# Fitting an antibody to a blue copper domain protein

A glutamate on a strand of the target, a blue (type 1) copper domain-containing protein, meets a lysine from the antibody's heavy chain and an arginine from its light chain. Around it lie more acidic residues, small hydrophobic patches and exposed backbone. Nothing here comes from an assay: all structures and effects on binding are a model's predictions.

Target sequence: MQRSTKVTLAAVLFSSVLAACGGSSASESVVIPDTVGLEVHAVSGLKFDASSYTATAGDIEVAYVNEDSIRHTLVVVEGDTKVGSFELKVNKSGDVDLGTINLPAGNYVLLCTVPGHQNMKADLTVK

Starting antibody Fv: VH: QVQLVQSGAEVKKPGASVKVSCKASGYTFTLYLMHWVRQAPGQGLEWMGYIDPDSGNTKYNEKFKGKATMTSDTSASTAYMELSSLRSDDTAVYYCARSFKRKPTFTYWGQGTTVTVSS VL: DIVMTQSPSTLSASVGDRVTITCKASQSIRSKLAWYQQKPGKAPKLLISDASIRRGGVPSRFSGSGSGTEFTLTISSLQPDDFATYFCQQKGSLPLTFGQGTKLEIK

Backbone model:
Amino acid sequence: MQRSTKVTLAAVLFSSVLAACGGSSASESVVIPDTVGLEVHAVSGLKFDASSYTATAGDIEVAYVNEDSIRHTLVVVEGDTKVGSFELKVNKSGDVDLGTINLPAGNYVLLCTVPGHQNMKADLTVK
Amino acid sequence: QVQLVQSGAEVKKPGASVKVSCKASGYTFTLYLMHWVRQAPGQGLEWMGYIDPDSGNTKYNEKFKGKATMTSDTSASTAYMELSSLRSDDTAVYYCARSFKRKPTFTYWGQGTTVTVSS
Amino acid sequence: DIVMTQSPSTLSASVGDRVTITCKASQSIRSKLAWYQQKPGKAPKLLISDASIRRGGVPSRFSGSGSGTEFTLTISSLQPDDFATYFCQQKGSLPLTFGQGTKLEIK
């Protein structure tokens, strides 16, 4: 899974959070942060909600939303090569998954890797 | 961080024109649509249209065709909206808002530009 | 054009109350609906996208539901910071259209 490690490497005093098991609403459903630079929806008919997407080069926060009733995945491909270990997974309608991928400027393809979903793809232009 | 900073308030007489700017930073300007949204005093929000800065293509709400002209300058990462033949009912706050090209979800908004048209 | 009708236009409630705001579309927009909060002198803030997906930084007391033509925004336990005007917006077709707004006043 490709993510920015800068924040975690700050070795910020996790102990300082002392949240103990006191967290409340933080255990609720996943939300889509405002910082997301690429939002992709899986929709009925084994497809994404668009045939093409764009994102700004660098660290890209990605949200994957399931509007369909079956599970879907999301990977990024450059040429014939999957980019890193990046993969998002959604299992049921309404699921959201989040992740970060670093992409230099270029042309990529978004794919679902679920067997039988081989035509579920879209172009990604990163500039 | 993504920011949209709009030009300052304008006071105009009927018949004049005004050009509002929206300077974008923190992202690649040509990868997103820039929308314009109007809010007359005490009223709701009205979508006016968008420009795609990459192509220069625009889409206008029919209500504002002939009134609004949307342009952009990619070298300055700035979108513009010009209102022509101003009337008193053009008095409003005008917002720019960014969306993905295929999802008109307005996550980032400019601070708004107040245009006042009075005799 | 898809007409978005909100109700009520004005709502007064007390801290701690559960509040529901309704938005009706003149034709089906599936789940292509967003909710915004606007405070005086400020730009709108996106709360909910696609009818039910809460956006980052939005308190968990806010939730959205509905599909087709009828949608609700719910605040489960009203807080003083929730005093604002709320707008729905359809994104199913152009022109994009907003509801007329619901002003939430806190008693």
């Amino acid at each position: 899974m490709q993510r920015s490690t800068k924040v975690t490497l700050a070795a910020v005093l996790f102990s300082s959070v002392l949240a103990a098991c006191g967290g409340s609403s933080a255990s609720e459903s996943v939300v889509i942060p405002d910082t997301v630079g690429l939002e992709v929806h899986a929709v009925s008919g084994l497809k994404f909600d668009a045939s093409s997407y764009t994102a700004t080069a660098g660290d890209i926060e990605v949200a994957y939303v399931n509007e369909d009733s079956i599970r879907h995945t999301l990977v990024v491909v450059e040429g014939d090569t999957k980019v890193g270990s990046f993969e998002l997974k959604v299992n049921k309608s309404g699921d959201v998954d989040l992740g970060t991928i670093n992409l230099p400027a270029g042309n990529y393809v978004l794919l679902c890797t679920v067997p039988g979903h081989q035509n579920m793809k879209a172009d990604l232009t990163v500039k | 961080q993504v920011q949209l900073v709009q030009s300052g308030a304008e006071v105009k007489k009927p018949g004049a024109s005004v050009k509002v700017s929206c300077k974008a930073s923190g992202y690649t300007f040509t990868l997103y649509l820039m929308h314009w949204v109007r809010q007359a005093p005490g009223q709701g929000l009205e979508w006016m249209g968008y420009i795609d800065p990459d192509s220069g293509n625009t889409k206008y709400n029919e209500k504002f065709k002939g009134k609004a002209t949307m342009t952009s300058d990619t070298s300055a990462s700035t979108a513009y909206m010009e209102l022509s033949s101003l009337r008193s009912d053009d008095t409003a706050v005008y917002y720019c808002a960014r969306s993905f090209k295929r999802k008109p979800t307005f996550t980032y908004w400019g601070q708004g530009t107040t245009v006042t048209v009075s005799s | 054009d898809i007409v978005m009708t909100q109700s009520p236009s004005t709502l007064s409630a007390s801290v701690g109350d559960r509040v529901t705001i309704t938005c009706k579309a003149s034709q089906s927009i599936r789940s292509k609906l967003a909710w915004y909060q606007q405070k005086p002198g400020k730009a709108p803030k996106l709360l909910i996208s696609d009818a039910s997906i809460r956006r980052g930084g939005v308190p968990s007391r806010f939730s959205g539901s509905g599909s087709g033509t009828e949608f609700t925004l719910t605040i489960s336990s009203l807080q003083p910071d929730d005093f604002a005007t709320y707008f729905c917006q359809q994104k199913g077709s152009l022109p994009l259209t907003f509801g007329q707004g619901t002003k939430l006043e806190i008693k």

Numbering is sequential along each chain, and antibody residues are marked heavy or light. Each variant is compared with the parent sequence, the best design up to that point, and its substitutions carry forward only where stated.

## CDR-L2 and the target backbone

Problem: What does light Arg54Asn, in CDR-L2, do?

Solution: Predicted affinity falls sharply. Light Arg54 forms a backbone-to-backbone hydrogen bond with target Ile32, whereas the variant cannot be placed reliably on the target. Asparagine has the same backbone groups, so that bond alone does not explain the loss.

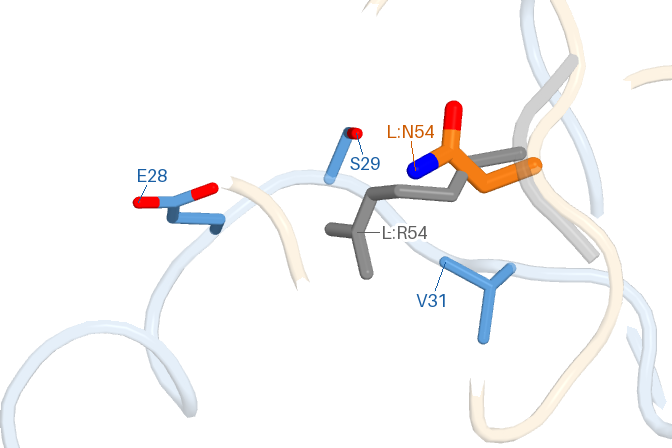
Light Arg54Asn is overlaid on the parent pose, with the old side chain gray, the new one orange, and target Glu28, Ser29 and Val31 blue. In every panel, a dashed line is a polar contact in that particular model; the description keeps to bonds found in a majority of the models.

Problem: How does light Gly56Val, in the same loop, fare?

Solution: There is a large decrease in predicted affinity. Light Gly56 also hydrogen bonds to the main chain of target Ile32, and with valine no convincing complex emerges. A branched side chain may obstruct this close approach or disfavor the loop's shape.

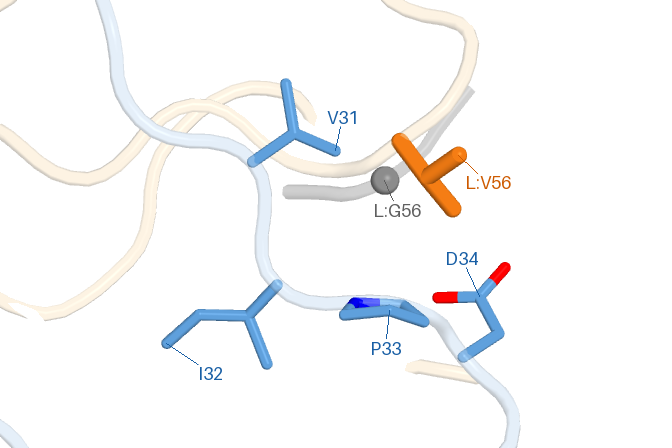
Light Gly56Val is shown with target Val31, Ile32, Pro33 and Asp34.

## The heavy loops near target Gly37

Problem: What follows from combining heavy Leu31Asp in CDR-H1 with heavy Phe100Lys and Thr107Asn in CDR-H3?

Solution: Predicted affinity decreases greatly. In the parent sequence, heavy Leu31 lies against target Thr54, Ala55, Thr56 and Lys127, heavy Phe100 against target Gly37, and heavy Thr107 against target Asp34. The variant's placement is uncertain. Putting charges at hydrophobic contacts is plausibly costly, but this variant isolates no single cause.

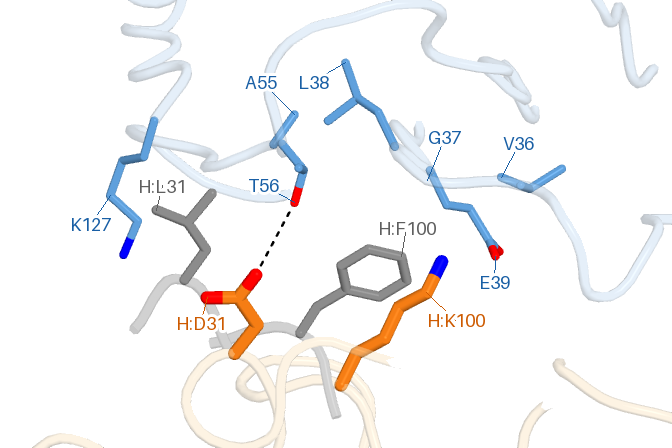
Heavy Leu31Asp and Phe100Lys appear with target Gly37, Glu39, Ala55, Thr56 and Lys127.

Problem: What does heavy Phe100Lys do alone?

Solution: Predicted affinity again falls steeply. The ring that covers target Gly37 is gone, and no dependable binding geometry remains. Although target Glu39 is nearby, this spot seems to suit nonpolar surface better than a positive charge.

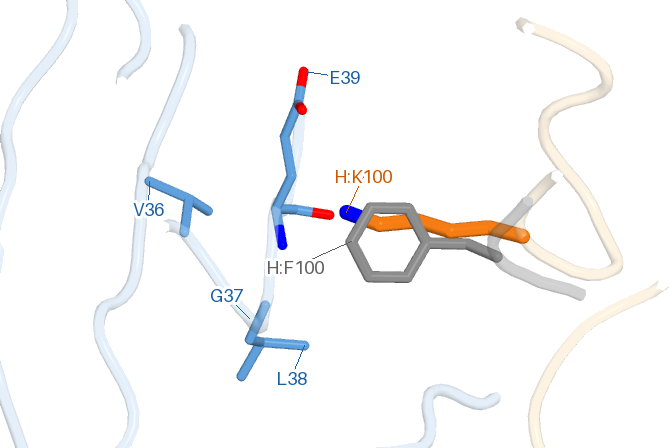
Heavy Phe100Lys is drawn beside target Val36 through Glu39.

## The flanks at target Ile32 and Thr56

Problem: What is the effect of light Arg55Lys in CDR-L2?

Solution: A large fall in predicted affinity results. Light Arg55 rests on target Ile32 and forms a salt bridge with target Glu39, while the lysine variant has no trustworthy pose. Charge is conserved, so arginine's reach and flat, hydrogen-bonding guanidinium group probably matter.

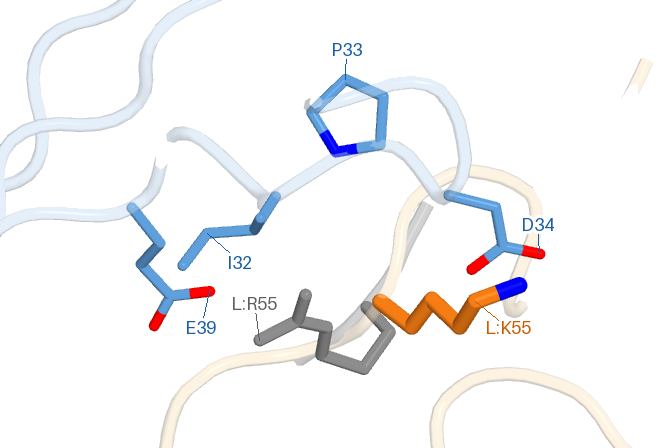
Light Arg55Lys is overlaid on the parent pose near target Ile32, Asp34 and Glu39.

Problem: How do heavy Tyr27Asn, Leu31Tyr and Tyr32Ser act together in CDR-H1?

Solution: Predicted affinity decreases sharply. In the parent sequence, heavy Tyr27 grazes target Thr56, heavy Leu31 has a backbone hydrogen bond to target Thr54, and heavy Tyr32 bonds to the backbone of target Gly37. Relocating aromatic bulk may disrupt this arrangement, but the variant's contacts are uncertain and the effects cannot be separated.

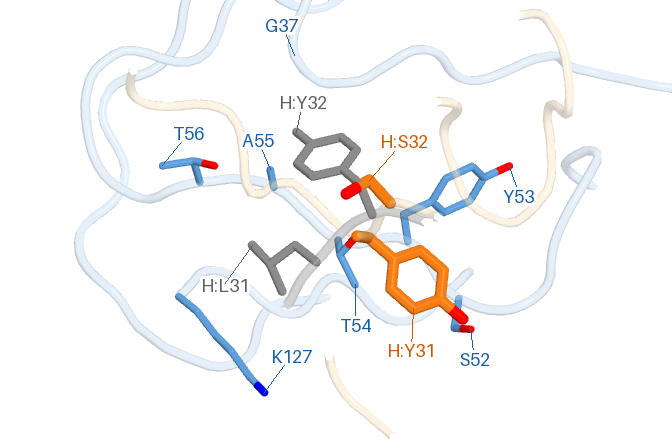
Heavy Leu31Tyr and Tyr32Ser are overlaid on the parent pose near target Gly37, Thr54 and Thr56.

Problem: What happens with light Gly56Tyr?

Solution: Predicted affinity falls far below that of the parent sequence. The backbone pairing with target Ile32 gives way to an unresolved interface. Since valine and tyrosine differ in shape yet fare alike, having no side chain may be what counts.

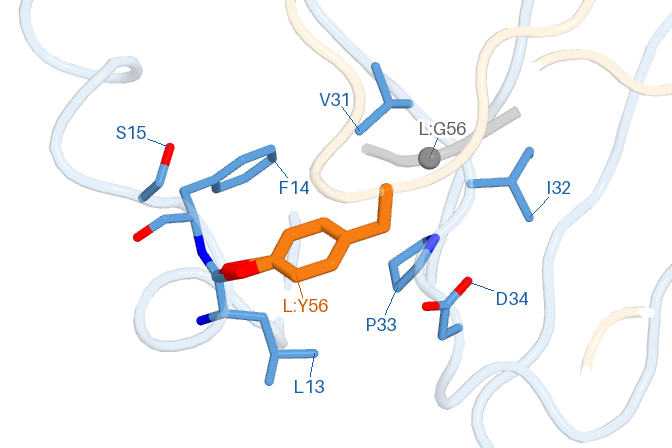
Light Gly56Tyr appears with target Leu13 through Ser15 and Val31 through Asp34.

## Around target Glu39 and Thr54

Problem: What comes of heavy Phe100Leu together with light Asp50Arg and Arg55Tyr?

Solution: The decrease in predicted affinity is large, and no reliable complex is found. The variant alters the contact with target Gly37, reverses a charge near target Glu39 and Glu67, and removes light Arg55's salt bridge. Given the lysine result, losing that arginine is a reasonable but unproven suspect.

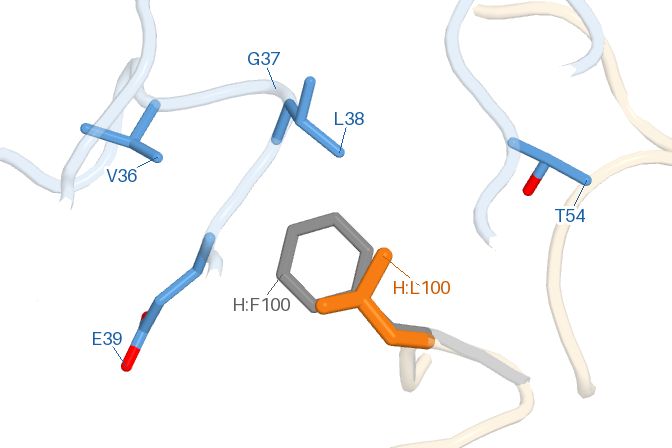
Heavy Phe100Leu is overlaid on the parent pose near target Gly37, Glu39 and Thr54.

Problem: How does heavy Leu31Met fare?

Solution: Predicted affinity rises, and this variant becomes the parent sequence. Methionine lies against target Thr54 and Ala55, giving up leucine's backbone hydrogen bond and its contacts with target Thr56 and Lys127. Elsewhere, light Ile53 gains contact with target Val96. A flexible, unbranched side chain may let the whole antibody settle more comfortably.

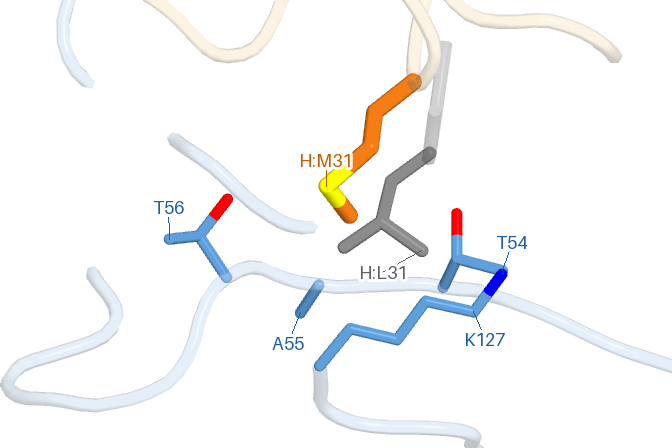
Heavy Leu31Met is shown with target Thr54, Ala55, Thr56 and Lys127.

Problem: What does light Asp50Asn, in CDR-L2, do?

Solution: Predicted affinity is essentially unchanged, so aspartate stays. Light Asp50 sits near the like charges of target Glu39 and Glu67, while the neutral asparagine touches target His41. Relieving repulsion might be expected to help, and the contacts do not explain why it brings no gain.

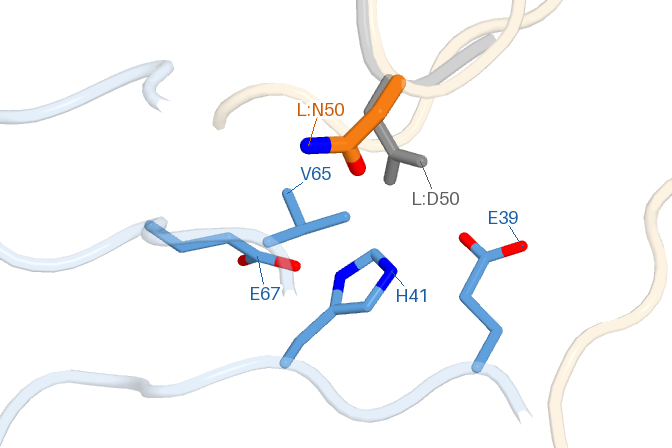
Light Asp50Asn is drawn among target Glu39, His41, Val65 and Glu67.

Problem: What is the effect of heavy Met31His?

Solution: Predicted affinity holds about level, and methionine is kept. Histidine exchanges packing at target Thr54 and Ala55 for packing at target Thr56 and Lys127, plus a hydrogen bond to that Thr56. The trade appears roughly even.

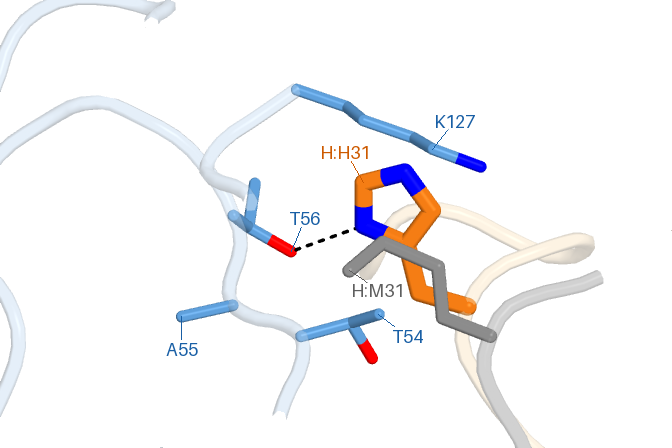
Heavy Met31His appears beside target Thr54, Ala55, Thr56 and Lys127.

Problem: What does heavy Phe100Leu do alone?

Solution: Predicted affinity increases greatly, and leucine enters the parent sequence. The phenylalanine, which by now touches target Val36, Gly37 and Glu39, gives way to a side chain touching only Gly37. Light Arg55 switches its salt bridge from target Glu39 to Asp34 and gains a hydrogen bond to the backbone of target Ile32, while heavy Tyr108 loses its bond to the backbone of target Asp34. A smaller residue that is still nonpolar probably fits better here, a benefit hidden in the earlier combination.

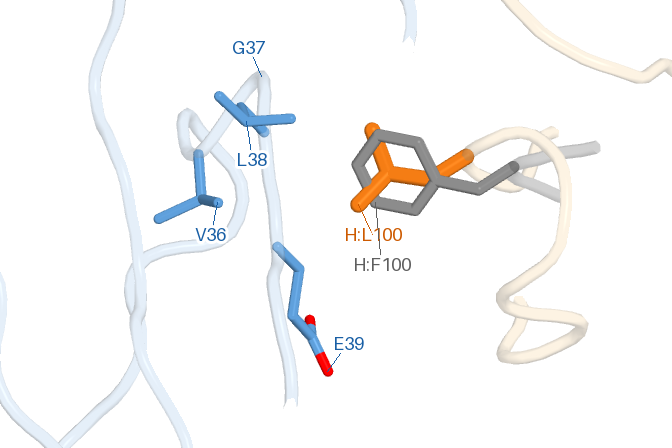
Heavy Phe100Leu is shown with target Val36 through Glu39.

## The rim and the acidic patches

Problem: What follows from heavy Asp54Leu in CDR-H2, light Arg30His in CDR-L1 and light Gly56Thr in CDR-L2?

Solution: Predicted affinity falls steeply, leaving the binding geometry uncertain. The variant removes the charges that pair heavy Asp54 with target Lys127 and light Arg30 with target Glu67. It also replaces the glycine beside target Ile32. Any of these could contribute.

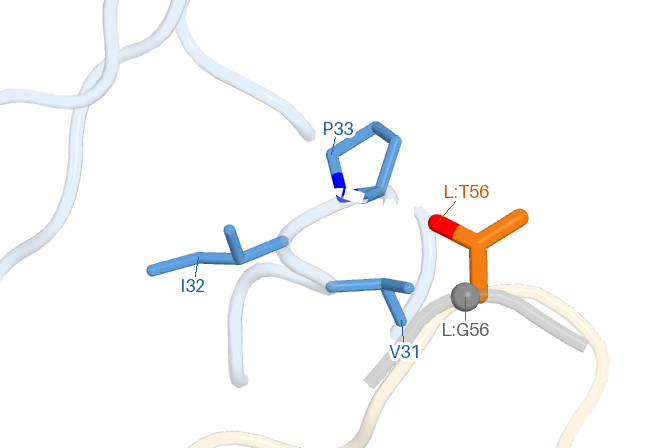
Light Gly56Thr is overlaid on the parent pose near target Val31, Ile32 and Pro33.

Problem: How does the reversal heavy Met31Leu fare in the present parent sequence?

Solution: It brings a large decrease in predicted affinity. Methionine here touches target Thr54, Ala55, Thr56 and Lys127, and leucine misses the first of these. Heavy Thr107 leaves target Asp34, and light Arg55 loses its hydrogen bond to target Ile32. New contacts of heavy Tyr108, light Ile53 and light Arg55, with target Asp34, Val30 and Glu39 respectively, apparently do not compensate. Both comparisons favor methionine over leucine, perhaps through the seating of the whole interface.

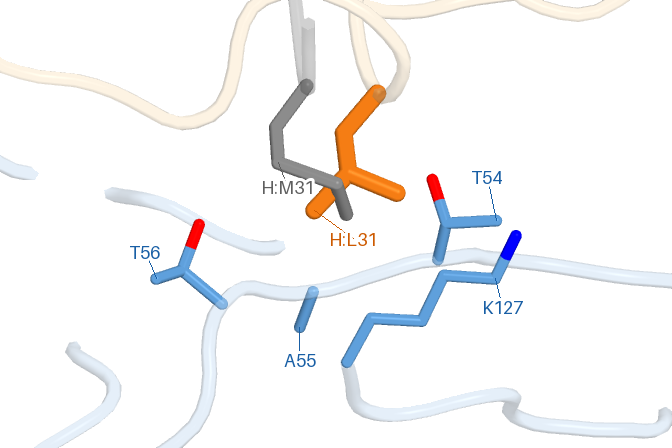
Heavy Met31Leu is drawn with target Thr54, Ala55, Thr56 and Lys127.

Problem: What comes of heavy Thr28Asn, Ser55Asp and Arg102Thr, one in each heavy CDR?

Solution: Predicted affinity increases, and all three join the parent sequence. Heavy Asn28 rests on target Thr56, which the threonine only brushes. Heavy Thr102 meets target Tyr53, whereas the arginine meets target Ala50, and heavy position 55 has no stable contact either way. Light Arg55 regains its bridge to target Glu39, and heavy Met31 leaves target Thr56. No single substitution can be credited.

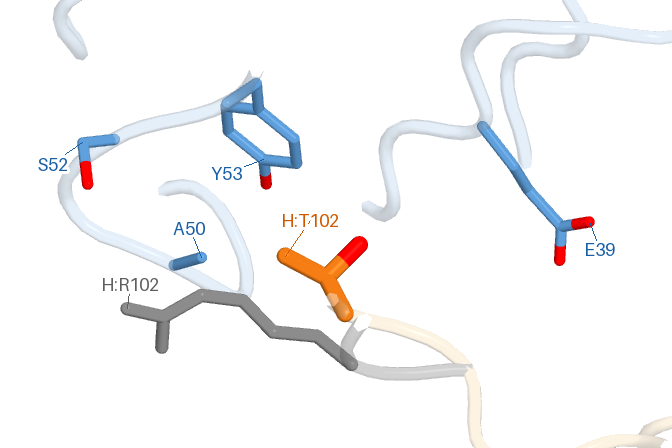
Heavy Arg102Thr appears with target Glu39, Ala50, Ser52 and Tyr53.

Problem: What happens when heavy Lys101Asn in CDR-H3 accompanies light Asp50Asn and Arg55Trp?

Solution: Predicted affinity decreases sharply, with no credible pose. Heavy Lys101 only skims target Thr54, and light Asp50Asn alone makes little difference in an earlier parent sequence. The likeliest cause, though not isolated, is losing light Arg55, whose bridges to target Asp34 and Glu39 tryptophan cannot reproduce.

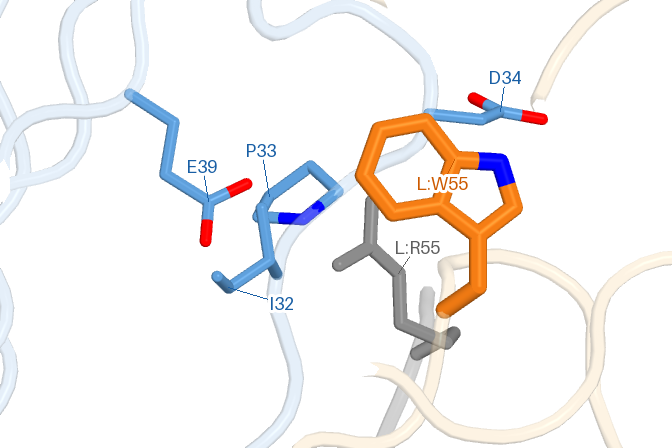
Light Arg55Trp is shown with target Ile32, Pro33, Asp34 and Glu39.

## The whole interface

The best design carries heavy Thr28Asn, Leu31Met, Ser55Asp, Phe100Leu and Arg102Thr, with the light chain unchanged. Its predicted affinity is far above that of the start, and its interface is modelled with confidence.

Final sequence: VH: QVQLVQSGAEVKKPGASVKVSCKASGYNFTMYLMHWVRQAPGQGLEWMGYIDPDDGNTKYNEKFKGKATMTSDTSASTAYMELSSLRSDDTAVYYCARSLKTKPTFTYWGQGTTVTVSS VL: DIVMTQSPSTLSASVGDRVTITCKASQSIRSKLAWYQQKPGKAPKLLISDASIRRGGVPSRFSGSGSGTEFTLTISSLQPDDFATYFCQQKGSLPLTFGQGTKLEIK

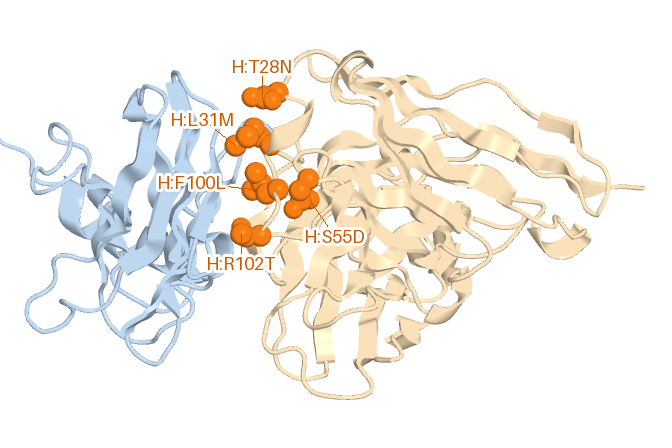
The final complex shows the target in pale blue, the antibody in pale orange and side chains that differ from the start as orange spheres.

The predictions favor a binder that pairs CDR-L2 with the backbone of target Ile32, keeping light Arg54, Arg55 and Gly56, with light Ile53 covering target Ile32, Val65 and Val96. In the preferred model, charges are matched: light Arg55 meets target Asp34 and Glu39, heavy Lys103 meets target Asp49, light Arg30 and Lys32 meet target Glu67, and heavy Asp54 meets target Lys127. Among these charge partners, only light Arg55 is tested alone.

On the heavy chain, the predictions favor a moderately sized nonpolar leucine at position 100 over target Gly37, and methionine at position 31 beside target Thr54 and Ala55, with histidine comparable where tried. Heavy Asn28, Asp55 and Thr102 are supported as a set. The predictions argue against lysine at heavy 100, leucine at heavy 31, asparagine at light 54, added bulk at light 56, and replacing light Arg55, even with another positive residue.